# Designing a nanobody against ErpA

The target is the bacterial iron-sulfur cluster insertion protein ErpA.

Target sequence: METETPVLAVTEKAARKIRALAEKEGRPGAALRLRVVAGGCSGFSYELSFADGPEPDDHVIEVEGVRVLVDPRSAPIVRGSTLDFHDALLGGGLKVRNPQAVHECACGESFAI

Starting nanobody, numbered sequentially along its chain: DVQLVESGGGLVQAGGSLRLSCAASGFTSSTDFMYWGRQAPGKGREWVSDIMREESNRYYASSVKGRFTISRDNAKNTLYLQMNNLKPEDTALYYCVKQNPYPPPPLNVWGQGTQVTVSS

The predicted pose of the binder on its target:
Amino acid sequence: METETPVLAVTEKAARKIRALAEKEGRPGAALRLRVVAGGCSGFSYELSFADGPEPDDHVIEVEGVRVLVDPRSAPIVRGSTLDFHDALLGGGLKVRNPQAVHECACGESFAI
Amino acid sequence: DVQLVESGGGLVQAGGSLRLSCAASGFTSSTDFMYWGRQAPGKGREWVSDIMREESNRYYASSVKGRFTISRDNAKNTLYLQMNNLKPEDTALYYCVKQNPYPPPPLNVWGQGTQVTVSS
Repeated sequence: METETPVLAVTEKAARKIRALAEKEGRPGAALRLRVVAGGCSGFSYELSFADGPEPDDHVIEVEGVRVLVDPRSAPIVRGSTLDFHDALLGGGLKVRNPQAVHECACGESFAI
Repeated sequence: DVQLVESGGGLVQAGGSLRLSCAASGFTSSTDFMYWGRQAPGKGREWVSDIMREESNRYYASSVKGRFTISRDNAKNTLYLQMNNLKPEDTALYYCVKQNPYPPPPLNVWGQGTQVTVSS
């Protein structure tokens, strides 16, 4: 049996923050969509948004009562990444750590592979 | 092989109820994510409801919340959708989807669906 790398790992801190943000936005229980888009200083960036549920062919990650969605085009690009939360006065927030990235902007909002 | 077979659809008058079942068979895991979707005539596919495997949290599209109830029998590998107070706009082909979040490419299995028609 061969072990597969998950599309995305989501930490407990990130899950709690996602739930809190959804409640603040008036959308309790909403899923968080992570999408890789063209842009930013390094050519790719992450787009985070709320969704009610999966679209066709979305990858769904269930963690700590939260659903995180990754579209099929983004999945291979983010495979092996971790979505975490950094509790800092500056530069804090939800962050994606992607082991495939060879360069990331200092803010962590864009990357290149 | 994994197969998904939906049942329980039919013709019903507005205000009526139906209970849909989705039985999974073949090489399947109770840990795989499953959900209900639907496709109305002339429309795209729409997610309807899912239930989280481990924590049993239940989620619904806003258009069906309060009227539909999702449930799961892990021993039978079967997903259910209880549909109450049905409206004509609920008319659609209802299908279940099973997906494995790990292997690339995604391994989605789609049921053929069961037709629900709600007359006014």

All structures and binding outcomes here are computed predictions, and none has been measured in an experiment.

## The CDR loops and the target's strands

What does P to L at position 105, in the binder's CDR3, do?

Prediction: This candidate outperforms the starting design in silico and becomes the reference, on which further substitutions are made and judged. Neither residue contacts the target steadily. Elsewhere, binder Q99 gains packing against target V60, while binder M52 leaves target R67. Removing proline's constraint may let the loop settle differently.

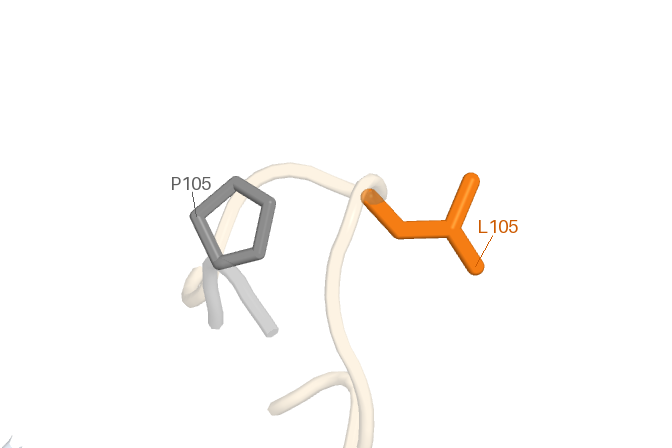
P to L at position 105, with the old side chain gray and the new one orange; target residues, blue in close-ups, are too distant to appear. Dashes in these pictures mark polar contacts in a single prediction; a bond that most other predictions lack is treated as absent in the text.

How does M to L at position 52, in CDR2, fare?

Prediction: It ties with the reference in silico and is not kept. Both hydrophobic side chains lie against target E62 and G65, with leucine trading V66 for R67. Target E62 gains a hydrogen bond from the backbone of binder R53 but loses contact with binder F33, changes that may cancel.

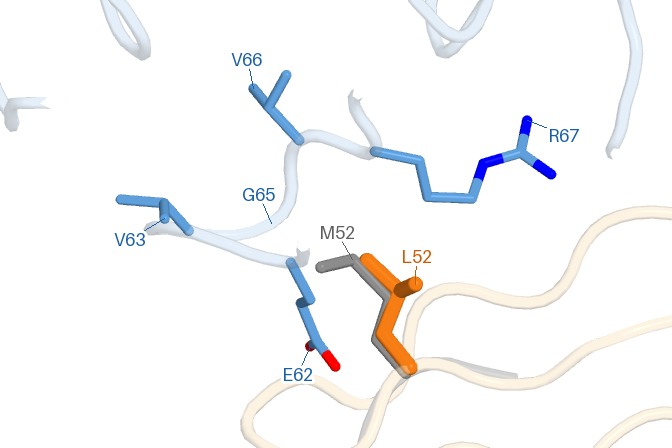
M to L at position 52, with target E62, G65, V66 and R67.

What follows from Q to V at position 99, in CDR3?

Prediction: The candidate greatly underperforms in silico and is dropped. Glutamine hydrogen-bonds to the backbone of target D58 and V60, whereas the valine variant cannot be placed reliably. Valine's short, nonpolar side chain cannot make those bonds, which probably explains the loss.

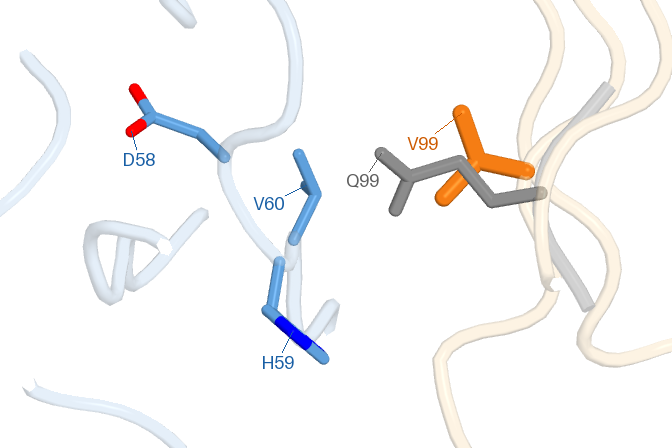
Q to V at position 99, with target D58, H59 and V60.

What about P to G at position 106, also in CDR3?

Prediction: It underperforms by a wide margin in silico, so proline stays. This proline has no steady target contact in the reference, so contacts do not explain why the pose becomes uncertain. Glycine may leave the loop too flexible.

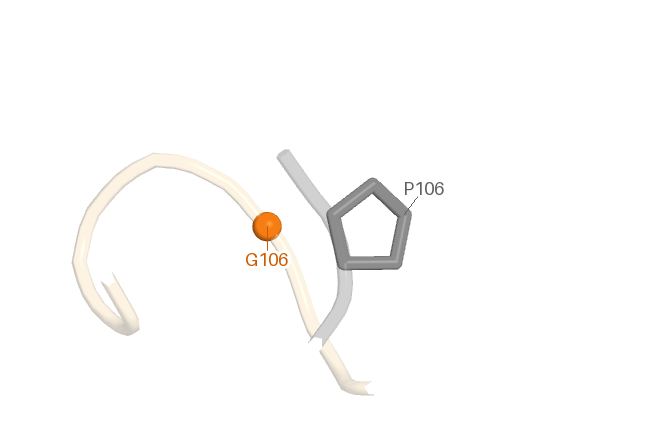
P to G at position 106, with no target residue near enough to show.

What happens when E to R at position 55 in CDR2 joins Q to H at position 99, Y to M at position 102 and L to Y at position 107 in CDR3?

Prediction: In silico, the set underperforms severely and is discarded. In the reference, binder E55 meets target G65, binder Y102 meets target E4, and binder L107 rests on target D57 and H59. The candidate has no dependable pose. Disturbing the hydrogen bonds of binder Q99 is a plausible cause, but it is not isolated.

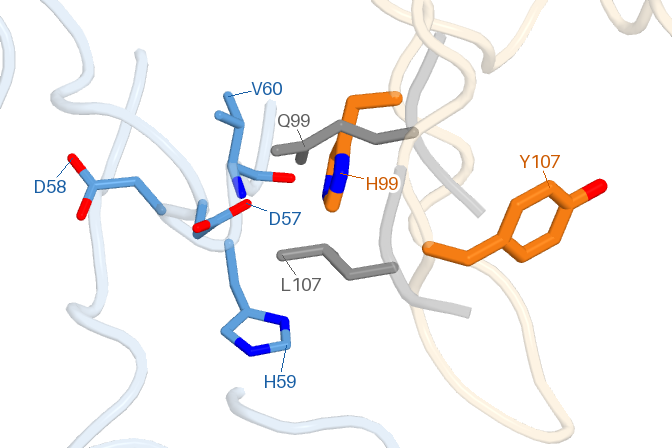
Q to H at position 99 and L to Y at position 107, with target D57 through V60.

How does the design respond to F to R at position 33, in CDR1?

Prediction: Arginine underperforms heavily in silico, and the reference stands. The phenylalanine ring covers target P54, V60 and E62; with arginine, no convincing complex emerges. Despite the nearby acid, this patch seems to prefer a nonpolar ring to a flexible, charged chain.

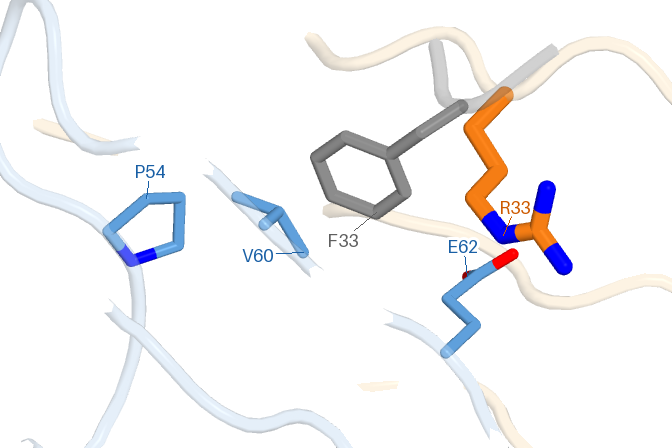
F to R at position 33, with target P54, V60 and E62.

And Y to R at position 102, in CDR3?

Prediction: The candidate is level with the reference in silico, so tyrosine remains. Tyrosine leans on target E4, while arginine only grazes target T3 and E4, and binder M52 loses touch with target V66. A positive charge near this acidic stretch brings no apparent benefit.

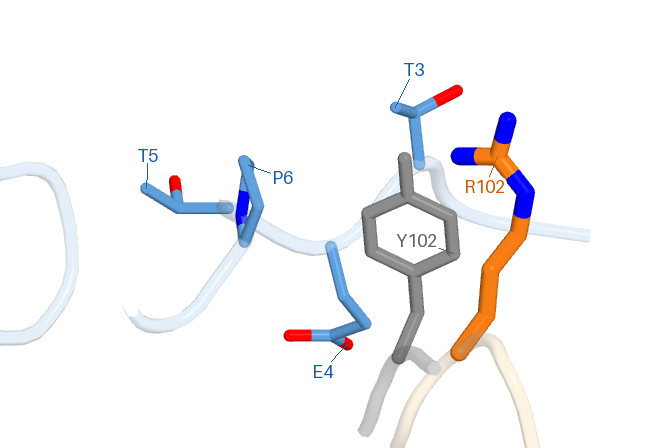
Y to R at position 102, with target T3 through P6.

## Around target R67

What comes of combining F to W at position 33, D to G at position 50, L to Y at position 107 and N to S at position 108, across all three CDRs?

Prediction: This candidate greatly underperforms in silico and is set aside. Its placement is unreliable. The substitutions remove binder D50's salt bridge to target R67, enlarge the packing residues F33 and L107, and shorten binder N108, which hydrogen-bonds to target D57. Their effects cannot be separated.

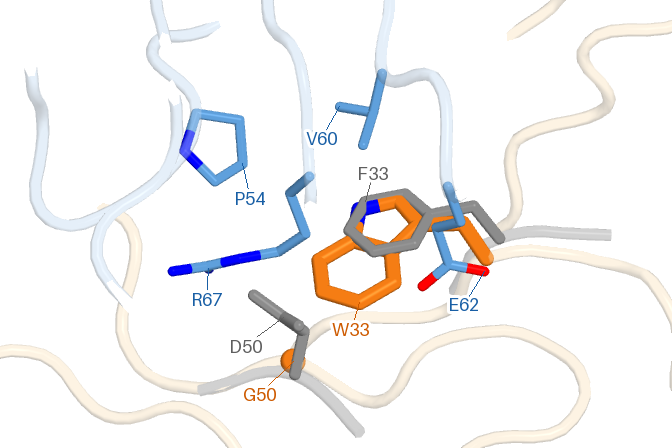
F to W at position 33 and D to G at position 50, with target P54, V60, E62 and R67.

What does D to W at position 50, in CDR2, do alone?

Prediction: It underperforms sharply in silico, so aspartate stays. Binder D50 pairs with the positive charge of target R67, and the tryptophan variant yields no trustworthy pose. The lost salt bridge, the added bulk or both could be responsible.

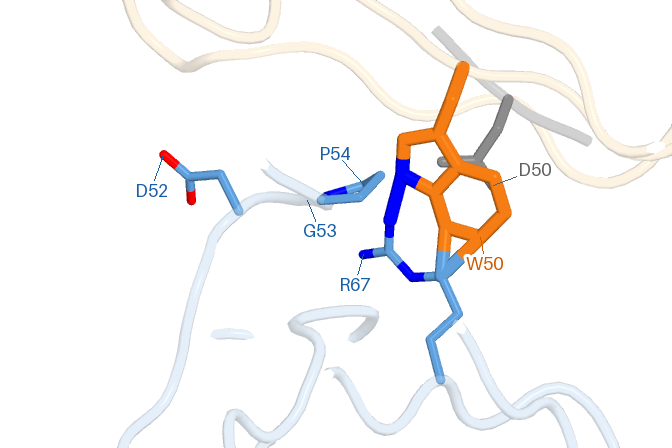
D to W at position 50, with target D52, G53, P54 and R67.

How does Y to W at position 59, in CDR2, compare?

Prediction: Tryptophan underperforms by far in silico and is not adopted. Tyrosine nestles against target G29 and R67 and hydrogen-bonds to the backbone of target G65. With tryptophan the pose is unresolved, perhaps because the larger ring cannot reproduce that fit.

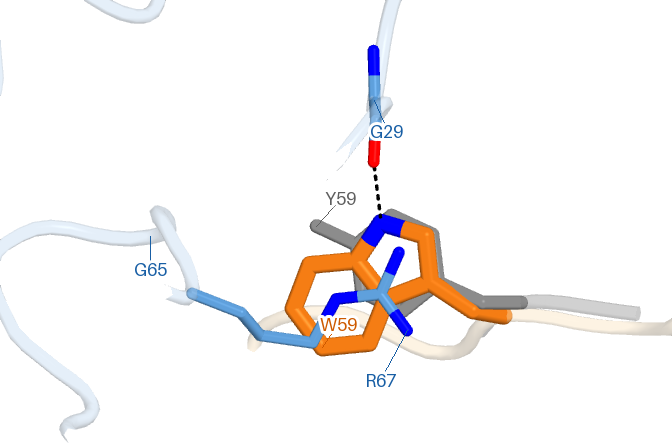
Y to W at position 59, with target G29, G65 and R67.

And Y to M at position 59?

Prediction: In silico it also underperforms greatly, leaving the reference unchanged. No reliable complex is modelled. Methionine offers neither a flat ring for target R67 nor a hydroxyl for target G65. Together, these replacements suggest that tyrosine's particular shape and polarity matter more than hydrophobicity alone.

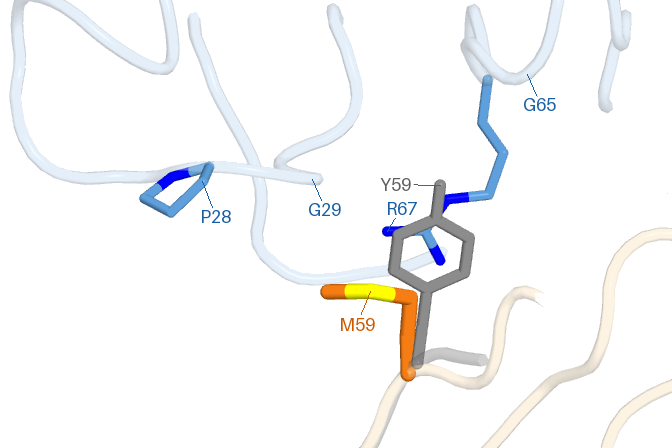
Y to M at position 59, with target P28, G29, G65 and R67.

What results from I to Y at position 51, M to L at position 52 and E to L at position 55 in CDR2, plus Y to G at position 102 in CDR3?

Prediction: The combination underperforms severely in silico and is dropped. In the reference, binder I51 only brushes target E62, while binder E55 and Y102 meet target G65 and E4, respectively. The candidate has no credible pose. Leucine at position 52 is neutral alone, so suspicion falls on the other substitutions or their interplay.

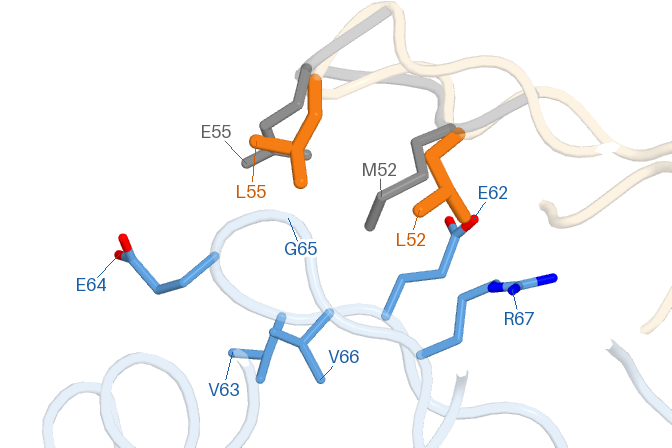
M to L at position 52 and E to L at position 55, with target E62 through R67.

## The CDR1 edge

What is the effect of D to N at position 32, in CDR1?

Prediction: The candidate outperforms in silico and becomes the reference. Neither side chain holds a lasting target contact. Elsewhere, binder R45 gains a salt bridge to target D57, and binder R53 adds packing and a backbone hydrogen bond to target E62, while binder F33 leaves target P54. The benefit appears indirect, possibly from shedding a negative charge when facing an acidic target.

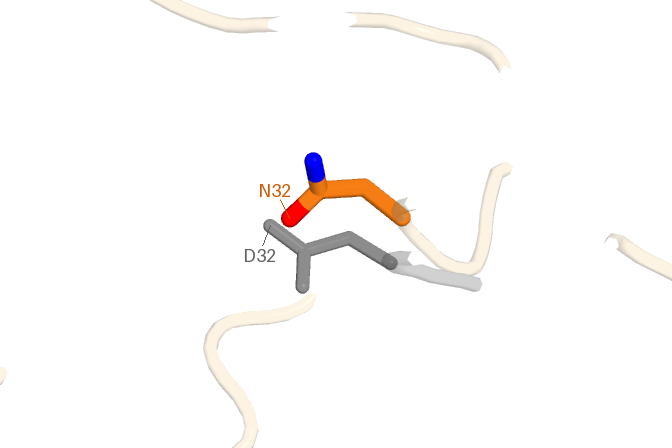
D to N at position 32, with no target residue near enough to show.

## CDR3 and the target surface from T5 to R79

What happens with P to Y at position 103, in CDR3?

Prediction: It underperforms in silico and is not kept. Proline contacts target R79; tyrosine keeps that contact, reaches target P76 and pairs backbone to backbone with target T5. Binder P101 likewise bonds to target V7. However, target D57 loses its salt bridge to binder R45 and its hydrogen bond to binder N108, which may outweigh the gains.

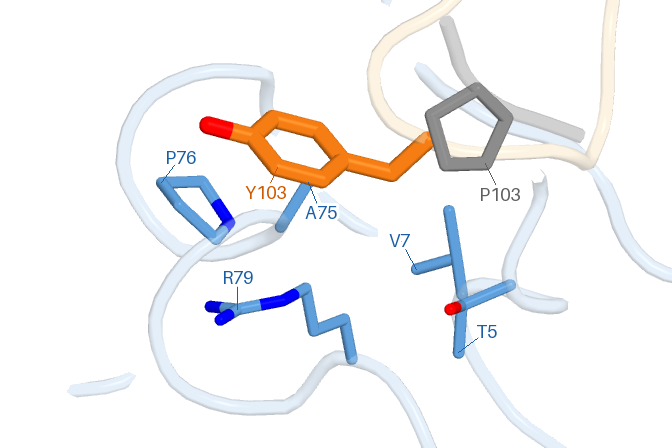
P to Y at position 103, with target T5, V7, P76 and R79.

What if M to L at position 52 in CDR2 accompanies Y to L at position 102, P to Y at position 103 and L to P at position 107 in CDR3?

Prediction: Together they outperform the reference in silico, and all are carried forward. Binder L52 trades target V66 for R67, and binder L102 keeps target P6 but releases E4. Binder Y103 bonds through its backbone to target T5 and spreads over target A75, P76 and R79. Binder P107 preserves the packing against target D57 and H59.

The same polar links to target D57 vanish as with Y103 alone, so those losses need not be decisive. Proline may brace the loop, or the smaller L102 may accommodate the neighboring ring, but no single substitution can take the credit.

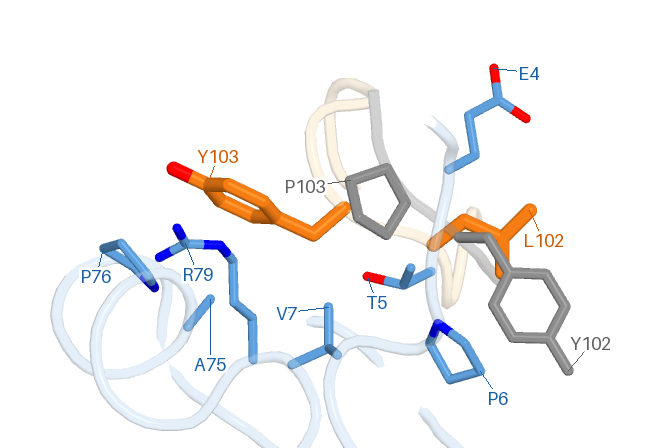
P to Y at position 103 and Y to L at position 102, with target T5, P6, A75, P76 and R79.

How does Q to Y at position 99, in CDR3, fare?

Prediction: Tyrosine greatly underperforms in silico, so glutamine stays. The ring touches target P54 and V60 and hydrogen-bonds to the backbone of target E55, but glutamine's bonds to target D58 and V60 disappear. As with valine, losing that hold on the strand is the likely cost.

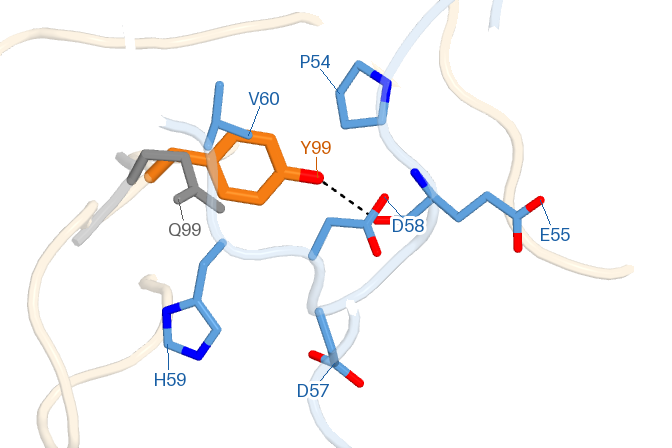
Q to Y at position 99, with target P54, E55, D58 and V60.

What about L to H at position 102, in CDR3?

Prediction: It roughly matches the reference in silico, and leucine is retained. Histidine keeps the contact with target P6 and adds T5. As with arginine earlier, the position seems tolerant of a polar side chain.

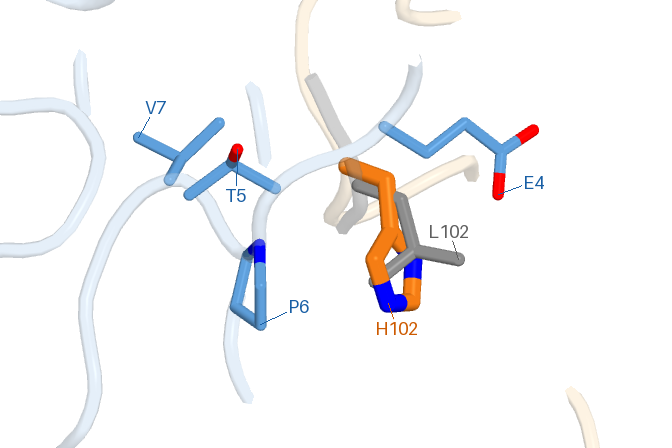
L to H at position 102, with target E4 through V7.

What follows from Y to V at position 59 in CDR2, with Y to V at position 103, L to H at position 105 and N to K at position 108 in CDR3?

Prediction: The set underperforms heavily in silico and is discarded. No dependable pose remains. It removes the rings lying against target G29 and R67 and against target A75, P76 and R79. It also alters binder L105, now touching target E4, and binder N108, which skims target P56 to D58. Earlier results make position 59 a suspect, though it is not isolated here.

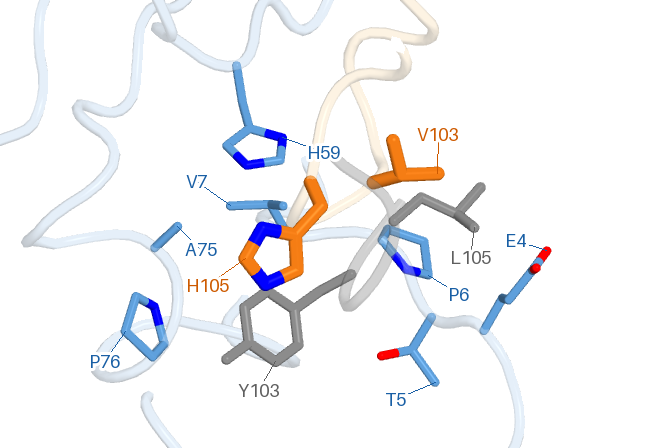
Y to V at position 103 and L to H at position 105, with target E4, T5, A75 and P76.

## What ErpA wants from a binder

The best design overall carries D to N at position 32, M to L at position 52, Y to L at position 102, P to Y at position 103, P to L at position 105 and L to P at position 107. It far outperforms the start in silico, and its interface is predicted with moderate confidence.

Final sequence: DVQLVESGGGLVQAGGSLRLSCAASGFTSSTNFMYWGRQAPGKGREWVSDILREESNRYYASSVKGRFTISRDNAKNTLYLQMNNLKPEDTALYYCVKQNPLYPLPPNVWGQGTQVTVSS

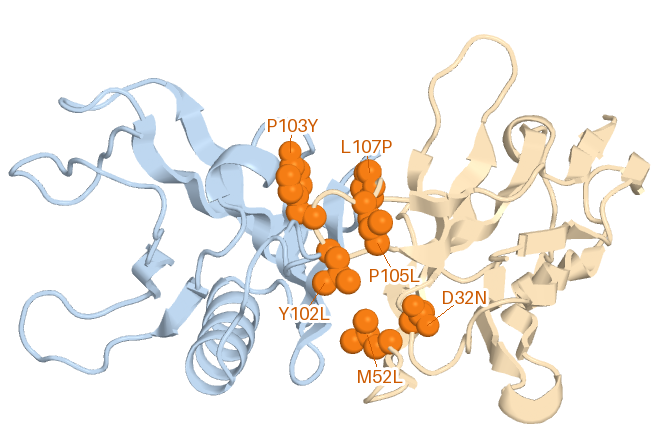
The whole final complex, with the target pale blue, the binder pale orange and side chains that differ from the start as orange spheres.

The predictions favor a binder that keeps Q99 to hydrogen-bond with the backbone of target D58 and V60, and F33 to cover target V60. They also favor acidic D50 and aromatic Y59 on the binder, both against target R67. Binder R53 forms a salt bridge with target E62, and binder Y35 and W47 meet target P54, although no candidate tests these three positions.

At the binder's edges, the predictions favor neutral N32, leucine at position 105 and proline at position 106. Tyrosine at position 103 reaches the target's helix, but is favored only in company with binder L52, L102 and P107. Position 102 accepts several side chains, and position 52 takes methionine or leucine.

The substitutions to avoid, on these predictions, are those that replace binder Q99 or Y59, put arginine at position 33, exchange the acid at position 50 for a bulky ring, or put glycine at position 106.